Biochemist: The target is the CRISPR-associated endoribonuclease Cas2 from Actinomycetota.

Target sequence: MDLLVAYDVATRDREGERRLAEVAAVCERYGVRVQYSVFECRLTATAAESLVVELEATILPSDDSVLIYRFPGDLRTSRQALGRRRGSGPAGPWIV

Starting nanobody: QVQLVESGGGLVQAGGSLRLSCAASGRDSSVNDVGWFRQAQGKEREFVATIKLSDGGAYYTNSVKGRFTISRDDATNTVYLQMNSLKPEDTAIYYCAARVLDPLIIYIGARGYAYWGQGTQVTVSS

Modelled complex:
Amino acid sequence: MDLLVAYDVATRDREGERRLAEVAAVCERYGVRVQYSVFECRLTATAAESLVVELEATILPSDDSVLIYRFPGDLRTSRQALGRRRGSGPAGPWIV
Amino acid sequence: QVQLVESGGGLVQAGGSLRLSCAASGRDSSVNDVGWFRQAQGKEREFVATIKLSDGGAYYTNSVKGRFTISRDDATNTVYLQMNSLKPEDTAIYYCAARVLDPLIIYIGARGYAYWGQGTQVTVSS
Repeated sequence: MDLLVAYDVATRDREGERRLAEVAAVCERYGVRVQYSVFECRLTATAAESLVVELEATILPSDDSVLIYRFPGDLRTSRQALGRRRGSGPAGPWIV
Repeated sequence: QVQLVESGGGLVQAGGSLRLSCAASGRDSSVNDVGWFRQAQGKEREFVATIKLSDGGAYYTNSVKGRFTISRDDATNTVYLQMNSLKPEDTAIYYCAARVLDPLIIYIGARGYAYWGQGTQVTVSS
């Protein structure tokens, strides 16, 4: 299951900064950072189930936004990269 | 195709305990997790706890960790929320909700849940 995770966490206080770090840490366990707040993930169905509930338990919905886009196939066929590359994406041996 | 019915709400003194039940009827094999949201007067619904149906993994918002326990009885298709050490801040309408992953966009938050119960009031007095 190929996913793009994009988030925007409000960092108006220490609690918001803590949540930002936690959201990033969750996403790093499941995928590869491709932009500051954007991750590409290649997951089994079971791992995708866990990612969703972990993010649910982490965010504060009045302040934070997380969007997860599902790709019907390999997201590499839908991606065009220009300029400096950040990370390798989920094309490698990502096993979760 | 899933109907959720909550029970077990009521009035309790601070420090007390309540157990909420969510009985599910009907079937949807695509349900990812079943859990609880709560809504205090004048506030948005907020996530409390959820349990993954595939492996029974339980997840909690920080303010309830160590006090609340979510569990599931597979035989009766019922999800429970054991609430201990209740505080006045826990006063809210508690909603049972079931998530089905959208095929294109997966929302985090209440918007990501497809099935909802009617809610049960929990009131914690000081």

Structural biologist: Every structure and binding outcome here is a prediction, with no measurement behind it.

Biochemist: The first trial is S54A/G109K/Y113I, numbering the nanobody sequentially. S54 in CDR2 hydrogen-bonds to target E49. In CDR3, the G109 backbone hydrogen-bonds to target E56, which Y113 grazes. Should I expect a boost in binding?

Structural biologist: No, expect a steep decline, with no reliable docking predicted. Alanine loses the hydroxyl, and lysine may crowd a backbone lying close to the target.

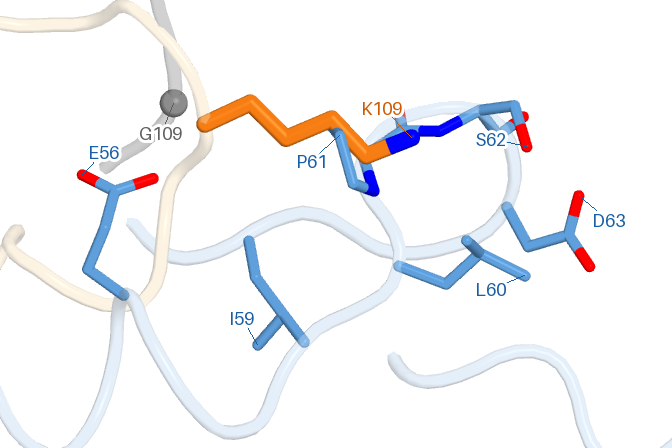
G109K overlaid on the incumbent's pose near target E56 and P61, with the old residue gray, the new orange and the target blue. These views use one predicted model apiece and draw its polar contacts as dashes; only those that persist from model to model count as bonds in the text.

Biochemist: In T50L/I108K/Y113L, Y113 changes again, T50 touches target V53, and I108 nestles among target V52, L55, E56, I59, V66 and I68. Does this variant bind less or more avidly than the incumbent, still the starting design?

Structural biologist: Far less avidly, the prediction says, and its position is uncertain. Putting a charge into that largely hydrophobic patch is a plausible cause.

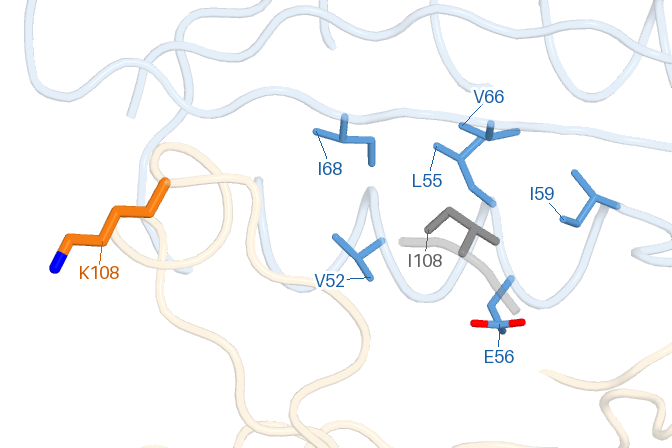
I108K overlaid on the incumbent's pose among target V52, L55, I59 and V66.

Biochemist: N32 in CDR1 touches target E49, while K52 in CDR2 lies against target E49, S50 and V53, hydrogen-bonding to S50. Does N32Q/K52S/Y113W render the binder less effective?

Structural biologist: Yes, much less in the model, which finds no convincing complex. Serine may be too short to cover that helical surface.

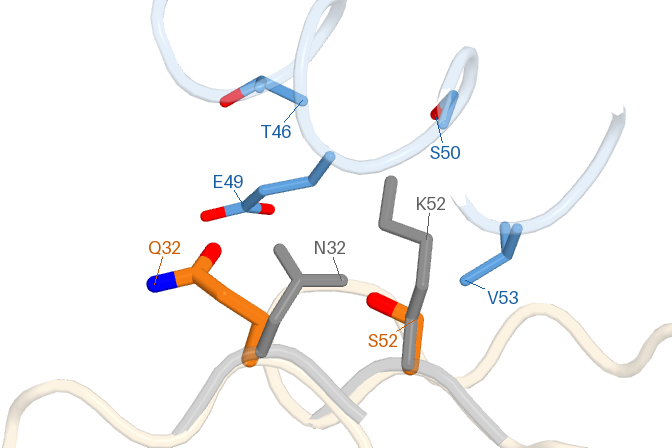
K52S and N32Q overlaid on the incumbent's pose beside target E49, S50 and V53.

Biochemist: In CDR3, D102 brushes target R70, and L104 makes a backbone-to-backbone hydrogen bond with it. Is the effect of D102Y/L104E on affinity positive, negative or null?

Structural biologist: Negative, as predicted. The Y102 and P103 backbones now hydrogen-bond to R70, and L101 gains target E49, but E104 hardly meets R70. The new contacts apparently fail to compensate for the lost backbone pairing.

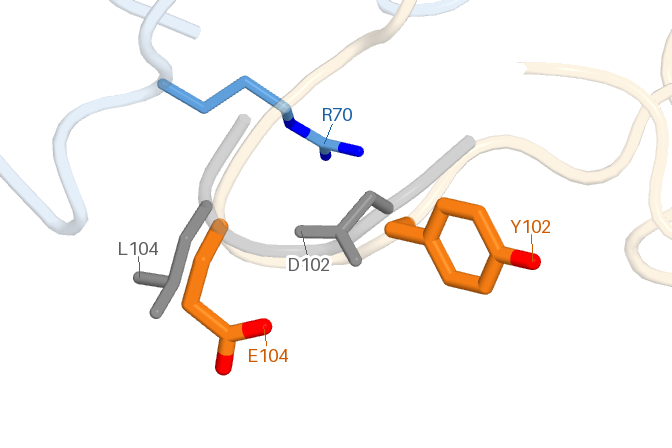
L104E and D102Y beside target R70.

Biochemist: Should I expect a boost from N32H/K52S/S54F, replacing three residues that contact target E49?

Structural biologist: No, expect a large drop, without a dependable pose. Losing the hydrogen bonds to target E49 and S50 together may be costly.

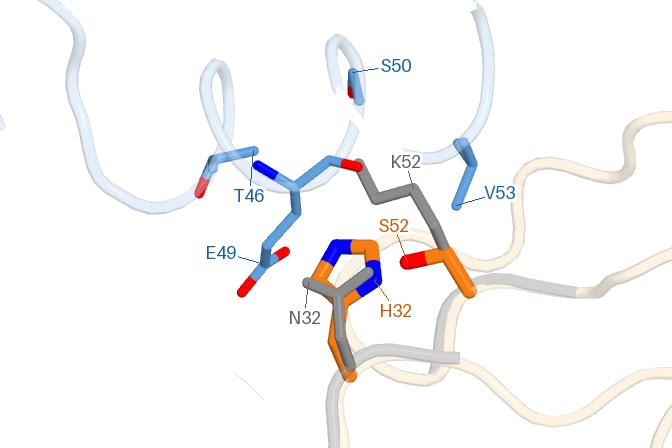
N32H and K52S overlaid on the incumbent's pose near target E49 and S50.

Biochemist: Y59 in CDR2 rests on target V53 and E54, L101 on target V52, and G109 bonds to target E56. Does Y59E/L101R/G109F bind less or more avidly?

Structural biologist: Far less avidly, by prediction, with no clear placement. Two packing residues become charged, one beside the target's acidic E54, and phenylalanine may not fit where glycine does.

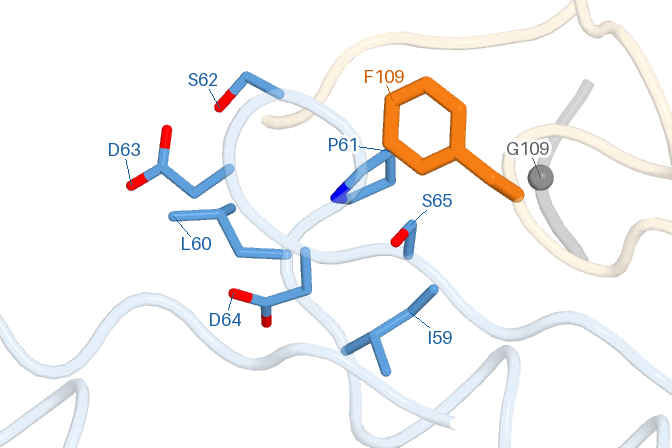
G109F near target I59, P61 and S62.

Biochemist: K52I/I105R/Y107F replaces the lysine bonded to target S50, plus I105, which skims target I68, and Y107, which lies on target L67. Does it make the binder less effective?

Structural biologist: Yes, markedly so in the prediction, which leaves the complex unresolved. Branching near the backbone may suit position 52 poorly, or arginine may disturb CDR3; this trial cannot separate them.

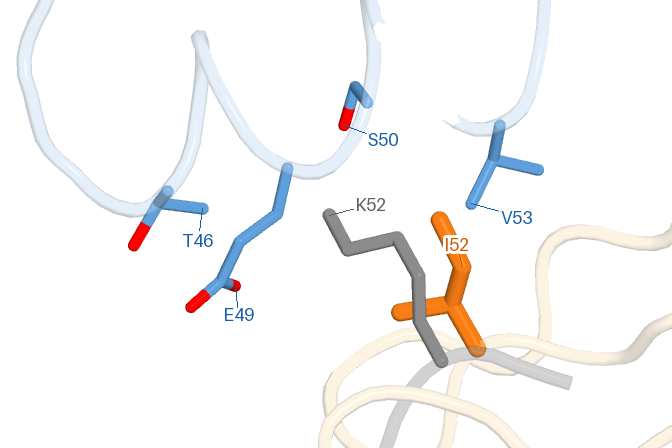
K52I beside target E49, S50 and V53.

Biochemist: N32E/R99I/L104W alters the contacts with target E49 and R70, along with R99, which touches target V52 and forms a salt bridge with target E56. Positive, negative or null?

Structural biologist: Strongly negative, as computed, and no pose is trustworthy. Isoleucine cannot keep the salt bridge, and E32 may repel target E49.

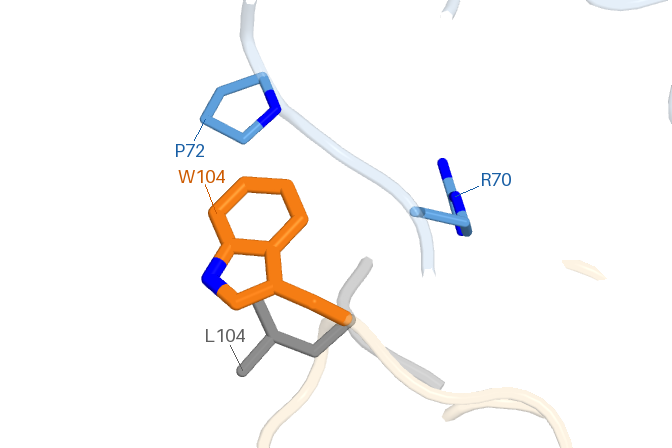
L104W near target R70 and P72.

Biochemist: Y59, R99 and L101 all lean on the target helix around V52 and V53. Should I expect Y59M/R99F/L101V to boost binding?

Structural biologist: No, a sharp decline is likely, and the docking is uncertain. Hydrophobic replacements probably cannot make up for the salt bridge, and valine has less reach than leucine.

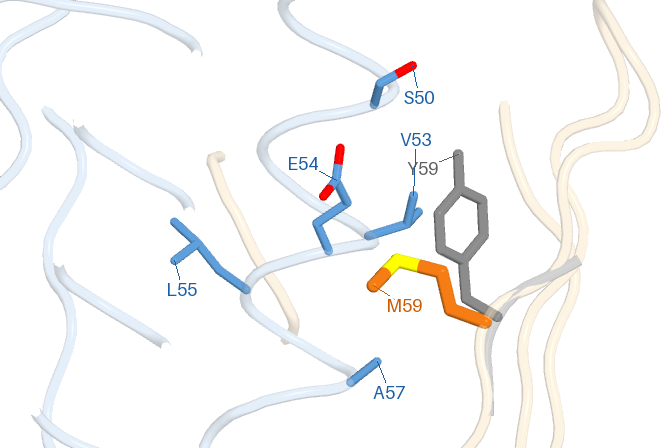
Y59M overlaid on the incumbent's pose beside target V53 and E54.

Biochemist: Y59W/P103L/G109L changes the tyrosine on target V53, a proline just touching target R70, and the glycine bonded to target E56. Less or more avid?

Structural biologist: Much less avid in the model, with no settled arrangement. Replacing both proline and glycine could reshape CDR3.

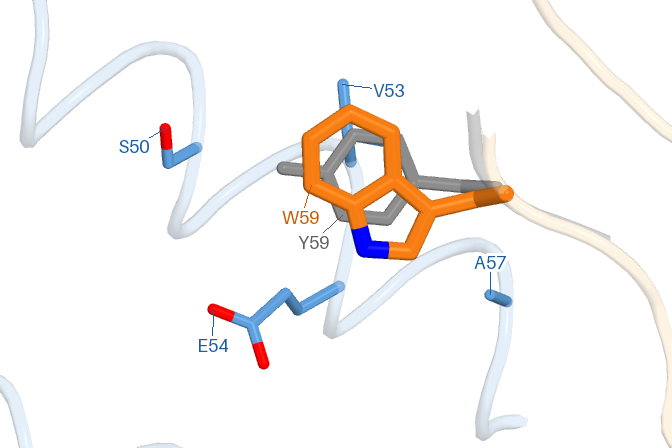
Y59W beside target V53, E54 and A57.

Biochemist: R99N/P103F/I108V replaces the salt-bridging arginine, that same proline, and the isoleucine in the target's hydrophobic patch. Is the binder less effective?

Structural biologist: Yes, far less, as predicted, and it cannot be placed reliably. Asparagine removes the charge, and valine may underfill the patch.

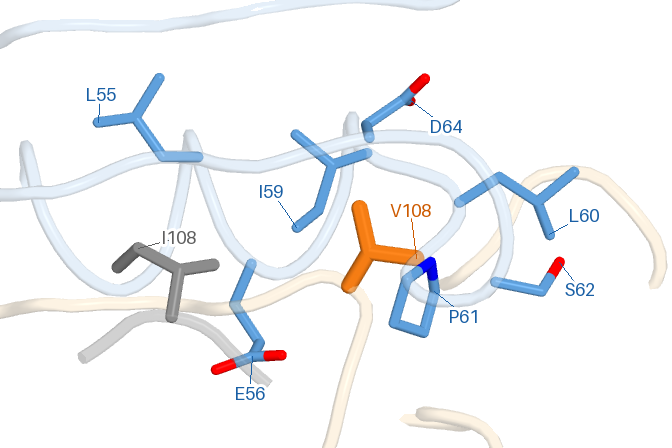
I108V overlaid on the incumbent's pose near target L55, E56 and I59.

Biochemist: K52N/P103F/L104A alters the contact with target S50 and two residues beside target R70. Is the effect positive, negative or null?

Structural biologist: The predicted effect is heavily negative, without a credible complex. Asparagine offers the helix little nonpolar surface, and the other substitutions may unsettle the backbone pairing.

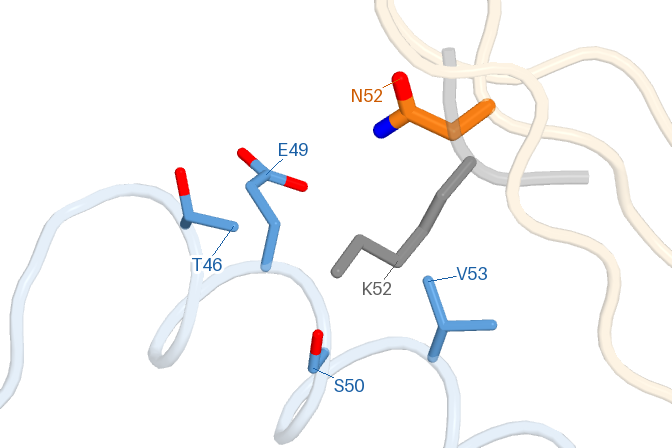
K52N near target E49, S50 and V53.

Biochemist: L104 pairs with the backbone of target R70, while A110 in CDR3 has no lasting target contact. Should I expect a boost from L104F/A110P?

Structural biologist: Yes, a boost is likely, and this becomes the incumbent. F104 keeps the backbone bond, and P110 now rests against target P61. Proline may both add nonpolar contact and stiffen the loop, though neither substitution is tested alone.

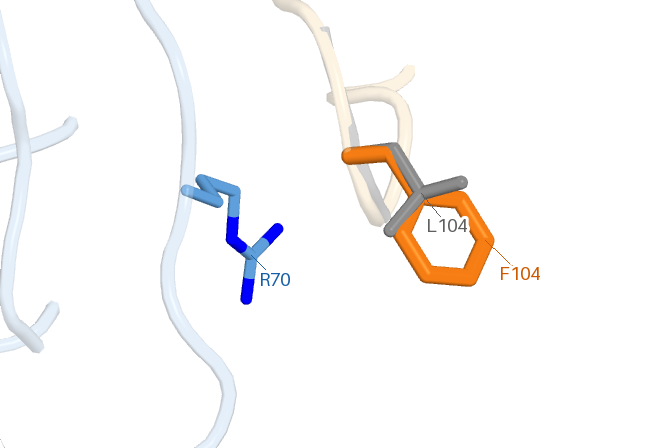
L104F beside target R70.

Biochemist: In this incumbent, K52 touches target E49 and V53 and bonds to S50, I105 lies on target Y69, and Y107 on target L67. Does K52L/I105V/Y107R bind less or more avidly?

Structural biologist: More avidly, by prediction, so all three carry forward. L52 still covers E49 and V53 without the S50 bond, V105 and R107 keep their partners, and I108 gains a backbone-to-backbone hydrogen bond with target V66.

That extra pairing with the target's strand may explain the gain. Lysine at 52 is evidently dispensable here, although the earlier isoleucine variant, with different accompanying substitutions, fares badly.

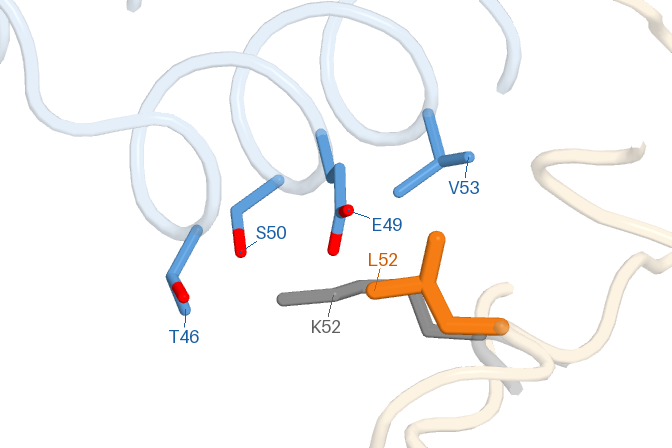
K52L beside target E49, S50 and V53.

Biochemist: Now V105 touches target Y69, I108 fills the hydrophobic patch and pairs with target V66, and G109 bonds to target E56. Does V105M/I108Y/G109H make the binder less effective?

Structural biologist: Yes, far less in the prediction, with no secure pose. Tyrosine and histidine probably overcrowd this closely fitted stretch.

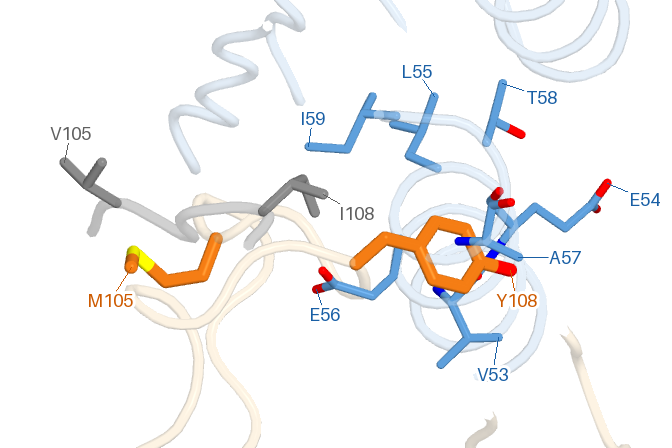
I108Y and V105M overlaid on the incumbent's pose near target L55, E56 and I59.

Biochemist: V31I/V34M/R111E changes two CDR1 residues and one in CDR3, none in steady contact with the target. Positive, negative or null?

Structural biologist: Positive, as computed, making this the incumbent. The new residues make no steady target contact either, so the contacts do not explain the gain.

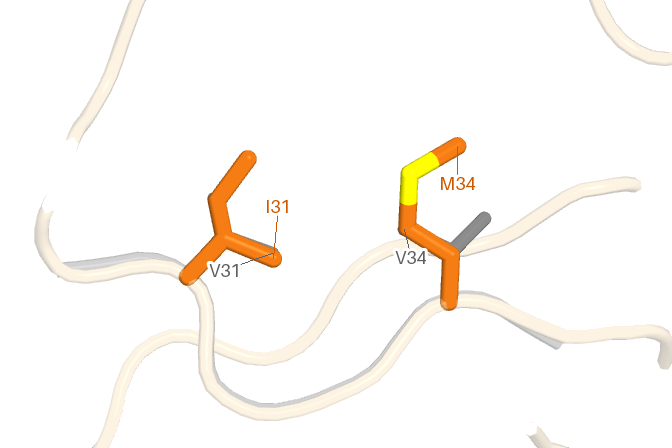
V31I and V34M, with no target residue near enough to draw.

Biochemist: Which design is best overall?

Structural biologist: That last one, carrying V31I/V34M/K52L/L104F/I105V/Y107R/A110P/R111E. It has a confidently modelled interface and is predicted to bind far better than the starting design.

Final sequence: QVQLVESGGGLVQAGGSLRLSCAASGRDSSINDMGWFRQAQGKEREFVATILLSDGGAYYTNSVKGRFTISRDDATNTVYLQMNSLKPEDTAIYYCAARVLDPFVIRIGPEGYAYWGQGTQVTVSS

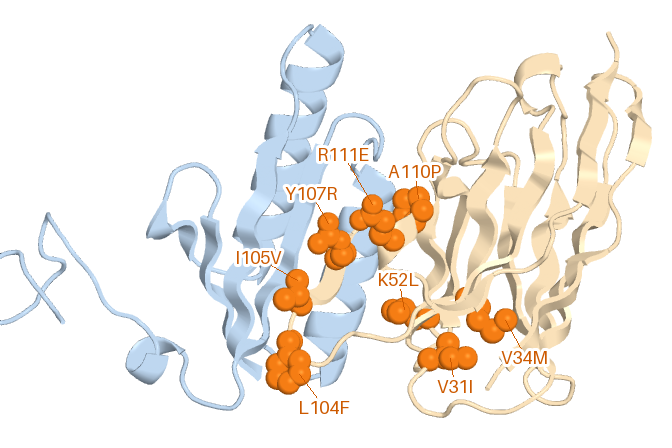
The whole final complex, with the target pale blue, the binder pale orange and the substituted side chains as orange spheres.

Biochemist: What does this target want from a binder?

Structural biologist: The predictions favor a CDR3 that runs along the target's strand, with binder positions 104, 106 and 108 pairing backbones with target R70, I68 and V66. They favor hydrophobic side chains there, with phenylalanine at 104 and the two isoleucines reaching target V52. Glycine at 109 and arginine at 99 hold target E56, and proline at 110 meets target P61.

On the target's helix, they favor binder F47 against E56 and A57, T50, L52 and Y59 around V53, L101 on V52, and a small hydrogen-bond donor, S54, at E49.

They argue against charging or resizing binder I108, adding a side chain at 109, removing the R99 salt bridge, or placing short polar residues at 52. Every substitution comes with others, so these preferences remain inferences.